The starting design is a 91-residue helical minibinder against a response regulator receiver domain-containing protein from Mucilaginibacter. The target sequence may cover just one domain of that protein.

Target: MIIPTSAVNTCIIDNNKIYAYGFKKLLSIKDLSNQVTHFDNGSEAIAHLRDPDNAQNLPDIIFLDLSMPVMDGWEFMKEFEEIKSQLGKKISVYILSSSIDSQDIDRAKNIPSISDYIFKPVDVQRLQEIFKDLQGIARQ

Starting design: HQSPEERKEMLVLADEVEAALWAGVAEVEKLMKEEGVKDKESKGMAKKLKKKIRTDMKQARKDFTVAEVKFFGPQAQDVIDLLVWLIREVN

Predicted starting complex, target first:
């Protein structure tokens, strides 16, 4: 079943530009997301989220890489926690990482704003489940 | 300020990383041929990856540290893995 691109806006925070491009194409091919925004680092992403001019362009979902040189994914989560109540929109954050380190996985589980830890490369069925839930097809 | 010993270690690692990445690219290209891939986006990703490997490995031999080379390898491998997955699942 093809899930329509109703209004889900996606943000990818990942310094791997080629991976981010491929992930964006996957979302497009599967018709999962309306708009996809990409930032190379957490600092640029936080600046975008804080900017009032972007209040109507906030993402519904963030896919967050952990290993980034300017502001890593954990530092991004600290900044995000400080601002999230000011954003006027609930934003779901998913870790998307190649790390299999149990300490990274456990740390993510202890951060309530992180919805899940997803390993690279990503499973299309898992993505379809995530986007279906965001679109509210299942009553909750 | 890389020591001569650190530079030798970096150059050995750069050779090993580059060899592994070109082997991965060859696997991707073989798979693309076997699956009859017509998708421009997958072909474009493969082309961009090859160009990035060439550019970054040239720069690495000029002035990367061992740590910077170790960081680059996994990032390129993530792209290889995504391409293999895309070819098998979405073509």
């Amino acid at each position: 079943m093809i899930i329509p691109t109703s209004a889900v806006n996606t943000c990818i925070i990942d310094n791997n530009k080629i991976y981010a491009y491929g992930f964006k194409k996957l979302l497009s091919i599967k018709d999962l997301s309306n708009q996809v925004t990409h930032f190379d680092n957490g600092s640029e992403a936080i600046a975008h989220l804080r900017d009032p001019d972007n209040a109507q362009n906030l993402p519904d979902i963030i896919f967050l890489d952990l290993s980034m040189p300017v502001m890593d994914g954990w530092e991004f989560m600290k900044e995000f926690e400080e601002i999230k109540s000011q954003l006027g929109k609930k934003i779901s954050v998913y870790i998307l990482s190649s790390s299999i380190d149990s300490q990274d996985i456990d740390r993510a589980k202890n951060i309530p704003s992180i919805s899940d830890y997803i390993f690279k490369p990503v499973d299309v069925q898992r993505l379809q489940e995530i986007f279906k839930d965001l679109q509210g097809i299942a009553r909750q | 300020h890389q020591s001569p010993e650190e530079r030798k270690e970096m150059l050995v690692l750069a050779d090993e990383v580059e060899a592994a990445l070109w082997a991965g690219v060859a696997e991707v290209e073989k798979l693309m041929k076997e699956e009859g891939v017509k998708d421009k986006e997958s072909k474009g990703m493969a082309k961009k990856l090859k160009k990035k490997i060439r550019t970054d490995m040239k720069q690495a031999r000029k002035d990367f540290t061992v740590a910077e080379v170790k960081f680059f390898g996994p990032q390129a491998q993530d792209v290889i893995d995504l391409l293999v997955w895309l070819i098998r699942e979405v073509n």

The binder meets the target with its second and third helices. On helix 2, E41 forms a salt bridge with target K25, M45 lies against target Y21 and G22, and K52 rests on target I18. Helix 3 begins with polar contacts: Q75 hydrogen-bonds to target N15 and N16, while D78 pairs with target S98 and K120. Binder D81 sits against target P121, and binder V79, L82, W85, L86 and V90 cover a largely nonpolar target surface that includes I18, Y19, G22, L26, I29 and V122.

All structures and effects here are computed rather than measured, each effect reflecting how a predicted interface is rated. Every step mutates the parent, meaning the best design so far.

## Step 1: D78F

D78F, on helix 3, is predicted to impair binding severely. The aspartate hydrogen-bonds to target S98 and forms a salt bridge with target K120, and phenylalanine can do neither. That loss is a plausible cause, but the variant cannot be placed reliably on the target, so its contacts are unknown. The parent stays.

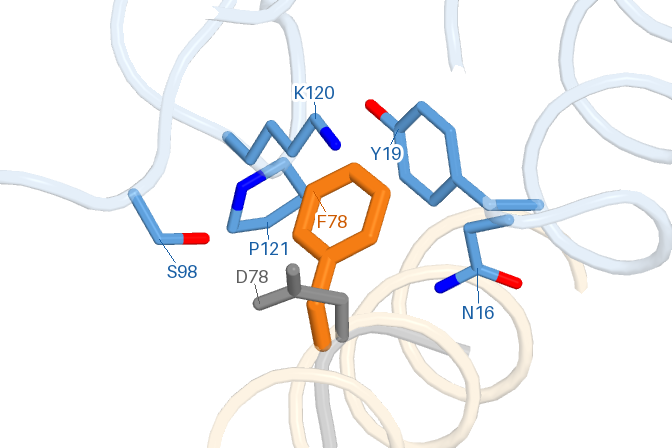
D78F laid onto the parent's pose near target Y19, S98 and K120, with the old side chain gray, the new one orange and target residues blue. Each close-up shows one of several predicted models, with close polar atoms joined by dashes; the text follows the consensus of the predictions, so the two can differ.

## Step 2: W85I

W85I is predicted to improve binding greatly and becomes the parent. On helix 3, the tryptophan spans target L26, V122, D123 and V124, whereas isoleucine keeps only L26 and V122. New contacts appear elsewhere: binder F71 meets target S67, binder L82 reaches target F23, and binder L86 reaches target K25. The smaller hydrophobic side chain probably lets the whole helix settle more closely.

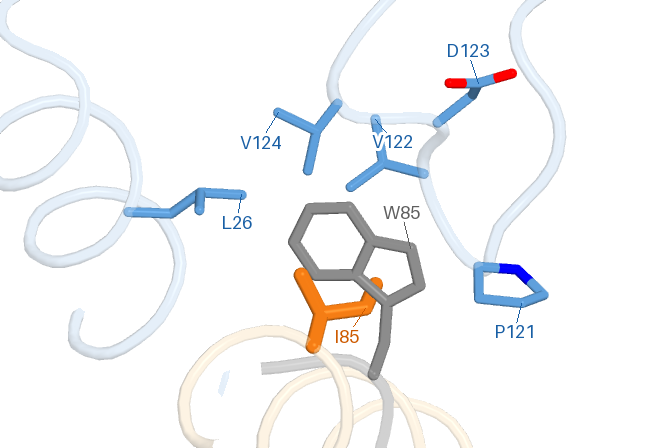
W85I beside target L26, P121, V122, D123 and V124.

## Step 3: S42I

A large impairment of binding is predicted for S42I, which is dropped. The serine, on helix 2, has no lasting contact with the target, and the variant yields no trustworthy placement. A bulky, branched residue may fit poorly within the binder here, but the contacts offer no explanation.

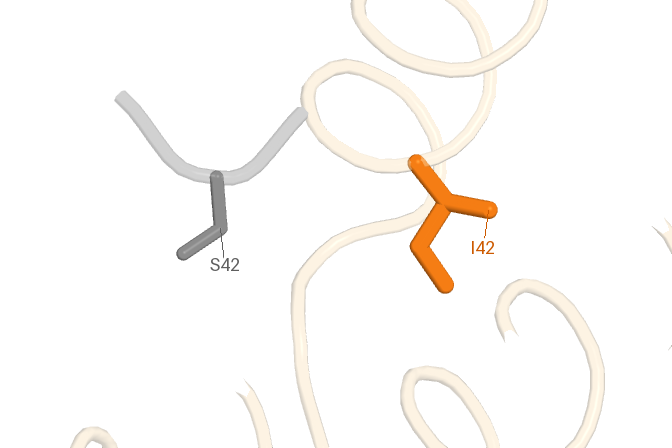
S42I laid onto the parent's pose, with no target residue near enough to draw.

## Step 4: L86R

L86R is predicted to impair binding sharply and is not kept. The leucine on helix 3 lies against target G22, K25 and L26. Arginine finds no stable partner, and the binder adopts a different pose. A positive charge is likely unwelcome on this mostly nonpolar patch, especially beside a lysine.

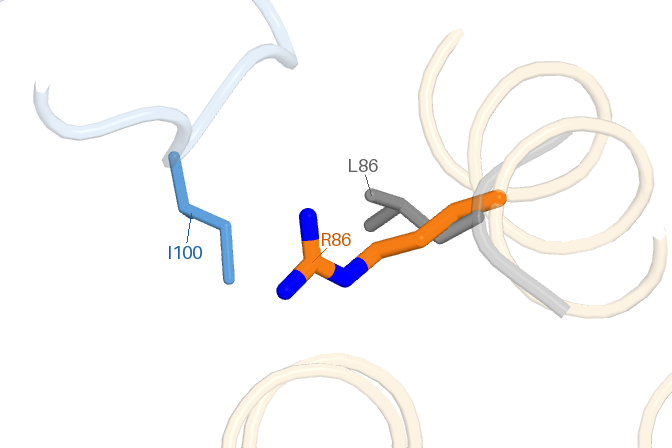
L86R near target I100, with the parent laid onto the new pose.

## Step 5: F71Y

F71Y is predicted to improve binding and is carried forward. Tyrosine preserves the phenylalanine's contact from helix 3 to target S67, and adds hydrogen bonds to target N15 and the S67 backbone. These polar loops may suit it better than a bare phenyl ring, although this comparison alone does not show that the new bonds cause the gain.

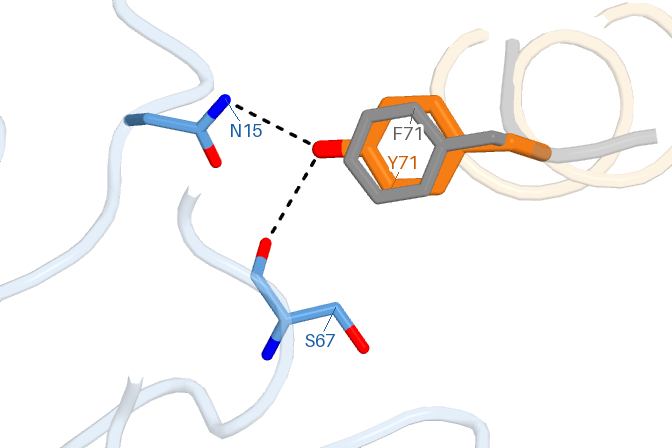
F71Y beside target N15 and S67.

## Step 6: S42I

On the parent that now carries Y71, S42I is again predicted to impair binding heavily and is discarded. Neither side chain engages the target steadily, but the neighbours suffer: binder D39 loses its salt bridge to target K25, binder E41 leaves target Y21, and binder M45 leaves target G22. This suggests that isoleucine acts indirectly, by disturbing how helix 2 sits.

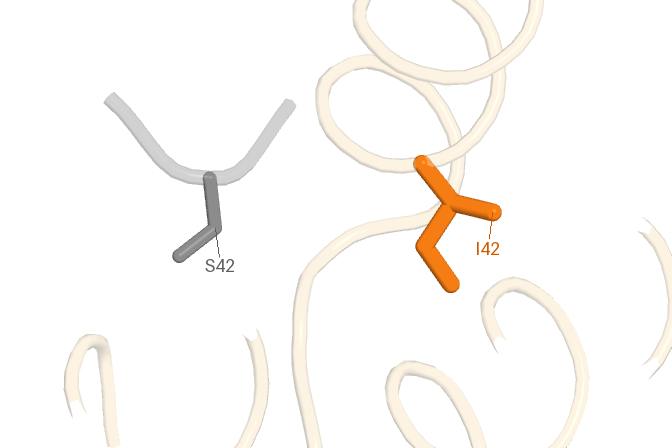
S42I with the parent laid onto the new pose and no target residue within drawing range.

## Step 7: P74Q

The prediction for P74Q is improved binding, making this variant the parent. The proline on helix 3 has no consistent target contact. Glutamine reaches target S98, and the adjacent binder Q75 settles against target N16. The gain may come from the longer reach, from freeing the backbone of proline's constraint, or from both.

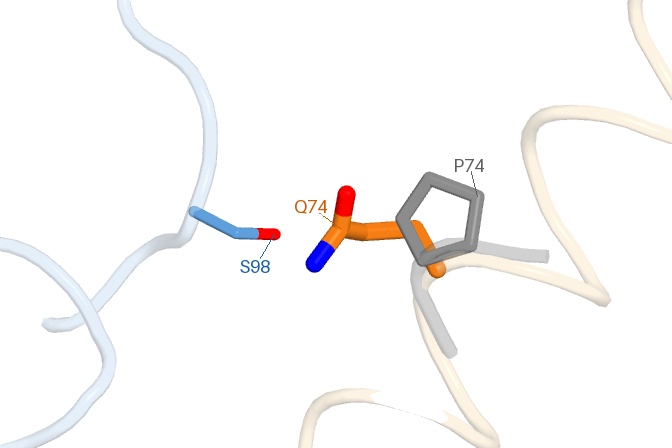
P74Q beside target S98.

## Step 8: D78F

Repeated on the current parent, D78F is predicted to impair binding and is left out. The ring lies against target Y19, S98 and K120, but the aspartate's hydrogen bond and salt bridge are gone. Binder Q74 also loses target S98, while binder Q75 trades a hydrogen bond with target N15 for one with N16 and loses its packing there. Nonpolar contact seems a poor substitute for the carboxylate's pairing.

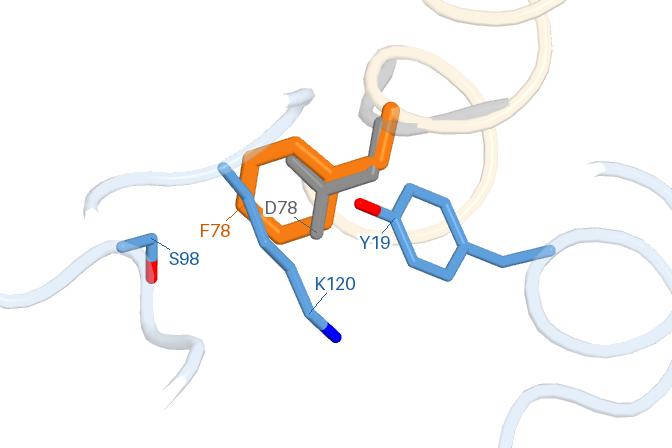
D78F among target Y19, S98 and K120.

## Step 9: Y71L

Y71L leaves predicted binding about the same, so the parent keeps its tyrosine. That residue hydrogen-bonds to target N15 and the S67 backbone and rests on S67 and P69, whereas leucine only grazes S67. The tyrosine's hydrogen bonds thus appear dispensable in this parent.

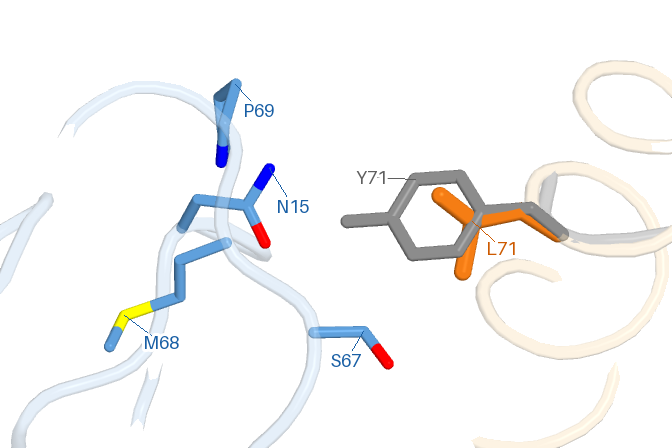
Y71L near target N15, S67, M68 and P69.

## Step 10: E41W

No real change in binding is predicted for E41W, and it is not adopted. The glutamate on helix 2 lies against target Y21 and K25 and forms a salt bridge with the lysine. Tryptophan keeps both neighbours and extends to target I29. The added surface may offset the lost charge pair, or that pair may simply matter little.

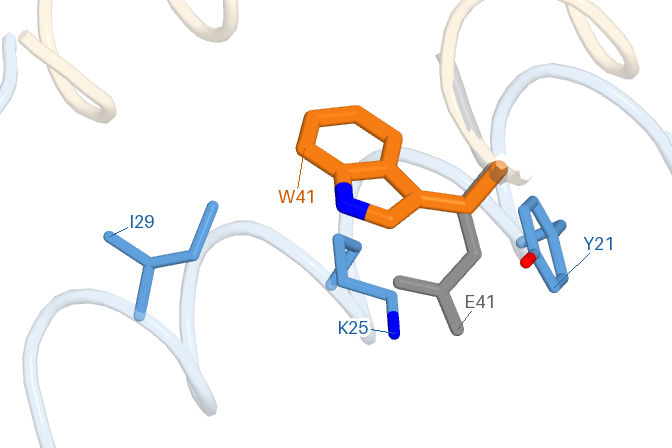
E41W beside target Y21, K25 and I29.

## Step 11: Y71S

Y71S is predicted to have little effect on binding, and the parent stands. Serine maintains none of the tyrosine's contacts with target N15, S67 and P69. As with leucine, their loss costs nothing evident, so the contacts do not fully explain the earlier gain from F71Y.

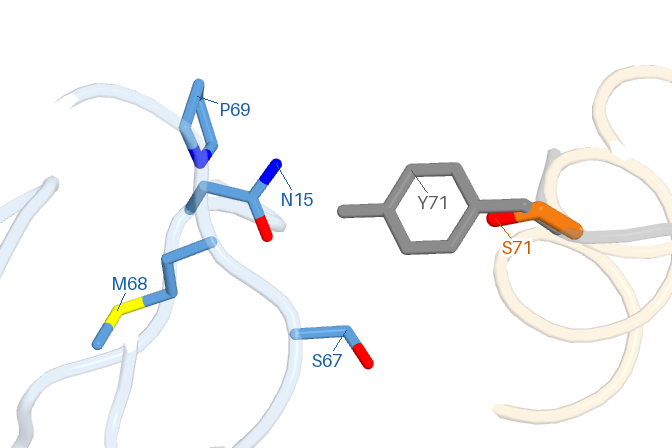
Y71S near target N15, S67, M68 and P69.

## Step 12: L49R

L49R is predicted to impair binding greatly and is rejected. Both leucine and arginine only brush target I18 from helix 2. Elsewhere, binder M45 loses target Y21, binder K48 loses target I18, and binder Q75 shifts a hydrogen bond from target N15 to N16. The leucine may support the binder's own packing, which a long, charged side chain would upset.

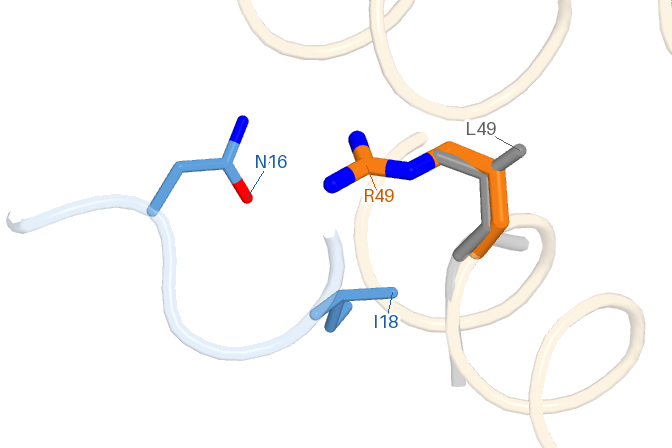
L49R near target N16 and I18.

## Step 13: E89S

With E89S, predicted binding is essentially unchanged, and the glutamate stays. Near the end of helix 3, it contacts target L26, K30 and V124 and forms a salt bridge with K30. Serine makes only glancing contact with target L26, I29 and K30. The charge pair probably adds little, as is common where water can compete at the rim of an interface.

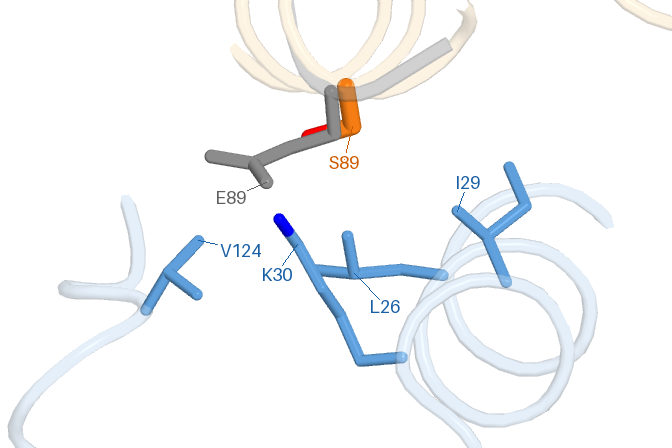
E89S near target L26, I29, K30 and V124.

## Step 14: E41Y

E41Y is predicted to be neutral for binding and is not carried forward. Tyrosine lies against target Y21 and K25 as glutamate does, but forms no salt bridge. Since it reaches no additional target residue in exchange, the bridge itself looks optional.

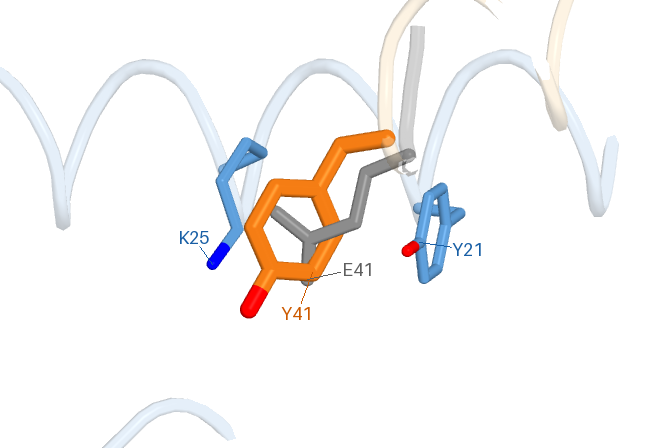
E41Y beside target Y21 and K25.

## Step 15: M45Y

M45Y is predicted to impair binding, so methionine remains. From helix 2, methionine covers target I18, Y21 and G22. Tyrosine keeps these contacts and adds a hydrogen bond to the I18 backbone, yet binder K48 loses its hold on target I18. A rigid ring may fit this spot less well than a flexible chain, despite the extra bond.

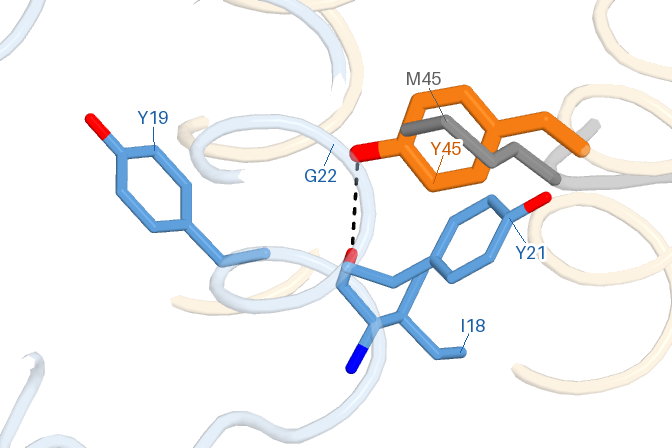
M45Y against target I18, Y19, Y21 and G22.

## Step 16: M45N

Impaired binding is also the prediction for M45N, which is set aside. The shorter, polar asparagine retains target Y21 but gives up I18 and G22. Taken with the tyrosine result, this suggests that the site favors a nonpolar side chain that is both long and adaptable.

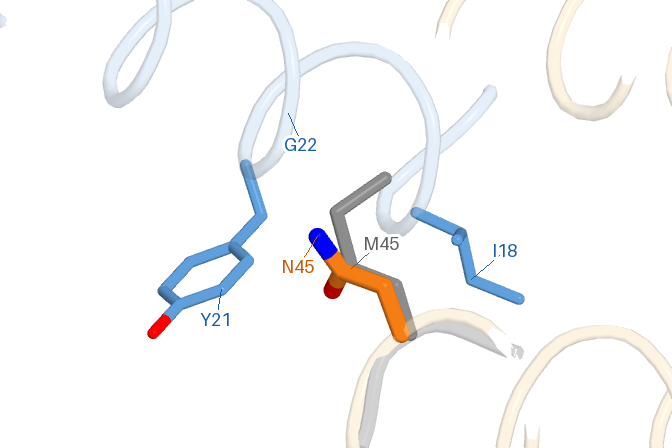
M45N near target I18, Y21 and G22.

## Step 17: D81G

D81G makes no appreciable difference to predicted binding, and the parent is retained. The aspartate on helix 3 rests against target P121, which glycine scarcely reaches. Binder I85 picks up contact with that proline, perhaps making up for the missing side chain.

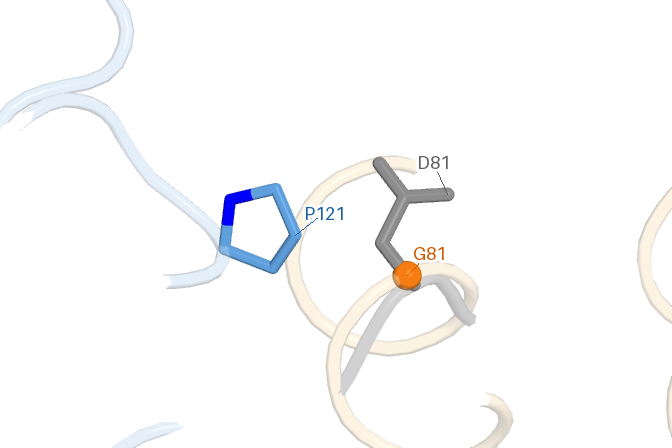
D81G beside target P121.

## Step 18: E41D

Binding is predicted to hold level with E41D, which is not taken up. Aspartate preserves the contacts with target Y21 and K25, including the salt bridge, and adds a hydrogen bond to Y21. The extra bond brings no evident benefit, in keeping with a position that accepts quite different side chains.

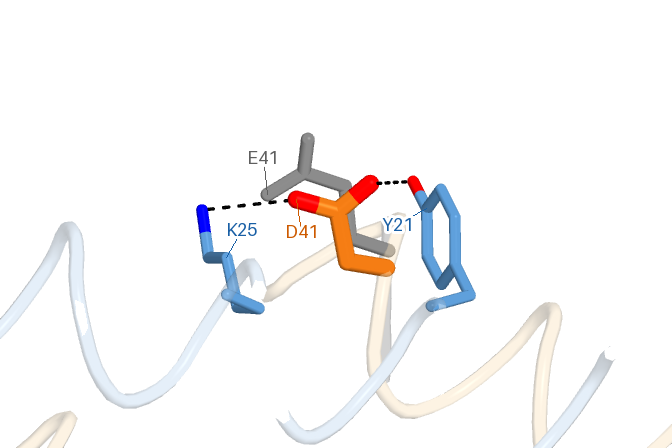
E41D beside target Y21 and K25.

## Step 19: L82D

L82D is predicted to impair binding drastically and is dropped. In the middle of helix 3, leucine nestles against target Y19, G22 and F23. Aspartate still touches Y19 and G22 and hydrogen-bonds to the F23 backbone. That bond probably cannot repay the cost of stripping water from a charge and placing it among aromatic residues.

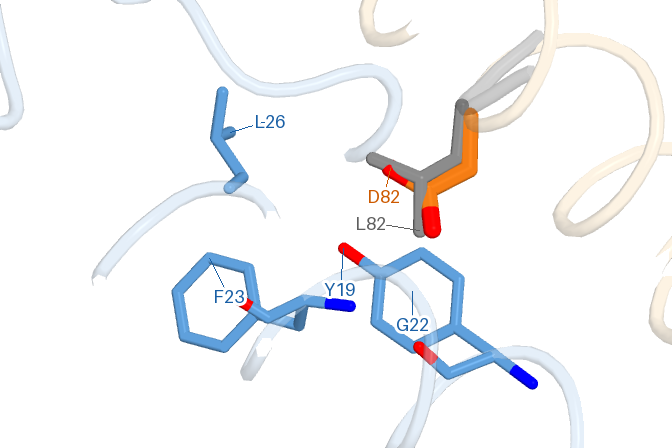
L82D among target Y19, G22, F23 and L26.

## The resulting design

The best design overall is W85I+F71Y+P74Q. It is predicted to bind far better than the start, and its interface is modelled with confidence.

Final sequence: HQSPEERKEMLVLADEVEAALWAGVAEVEKLMKEEGVKDKESKGMAKKLKKKIRTDMKQARKDFTVAEVKYFGQQAQDVIDLLVILIREVN

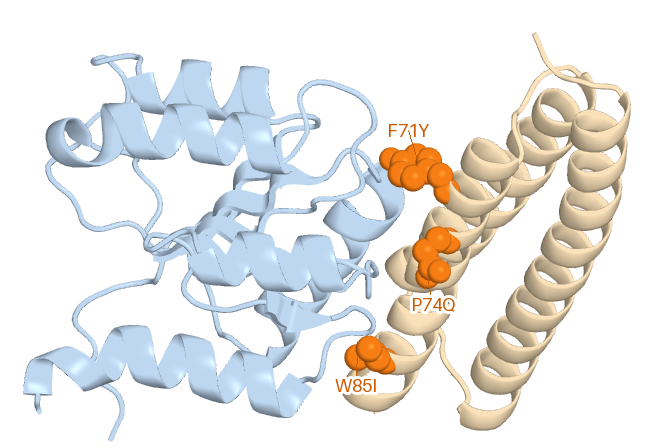
The whole final complex, with the target pale blue, the binder pale orange and the side chains changed by W85I+F71Y+P74Q as orange spheres.

## What the target wants

The predictions favor hydrophobic side chains on binder helix 3 facing target Y19, G22, F23 and L26: leucine at 82 and 86, and compact isoleucine over tryptophan at 85. Next to this patch they favor polar residues, with aspartate at binder 78 to pair with target S98 and K120, and glutamine over proline at binder 74. On helix 2, methionine at 45 suits target I18, Y21 and G22 better than tyrosine or asparagine does.

Binder positions 41, 81 and 89 tolerate the replacements tried. At binder 71, tyrosine is favored over phenylalanine, though leucine and serine do about as well as tyrosine once Q74 is present.

The predictions argue against putting a charge into the nonpolar patch, as in L82D and L86R, and against exchanging binder D78 for phenylalanine. They also disfavor S42I and L49R: these binder positions make little or no target contact, yet a small residue at 42 and a hydrophobic one at 49 appear to keep helix 2 seated.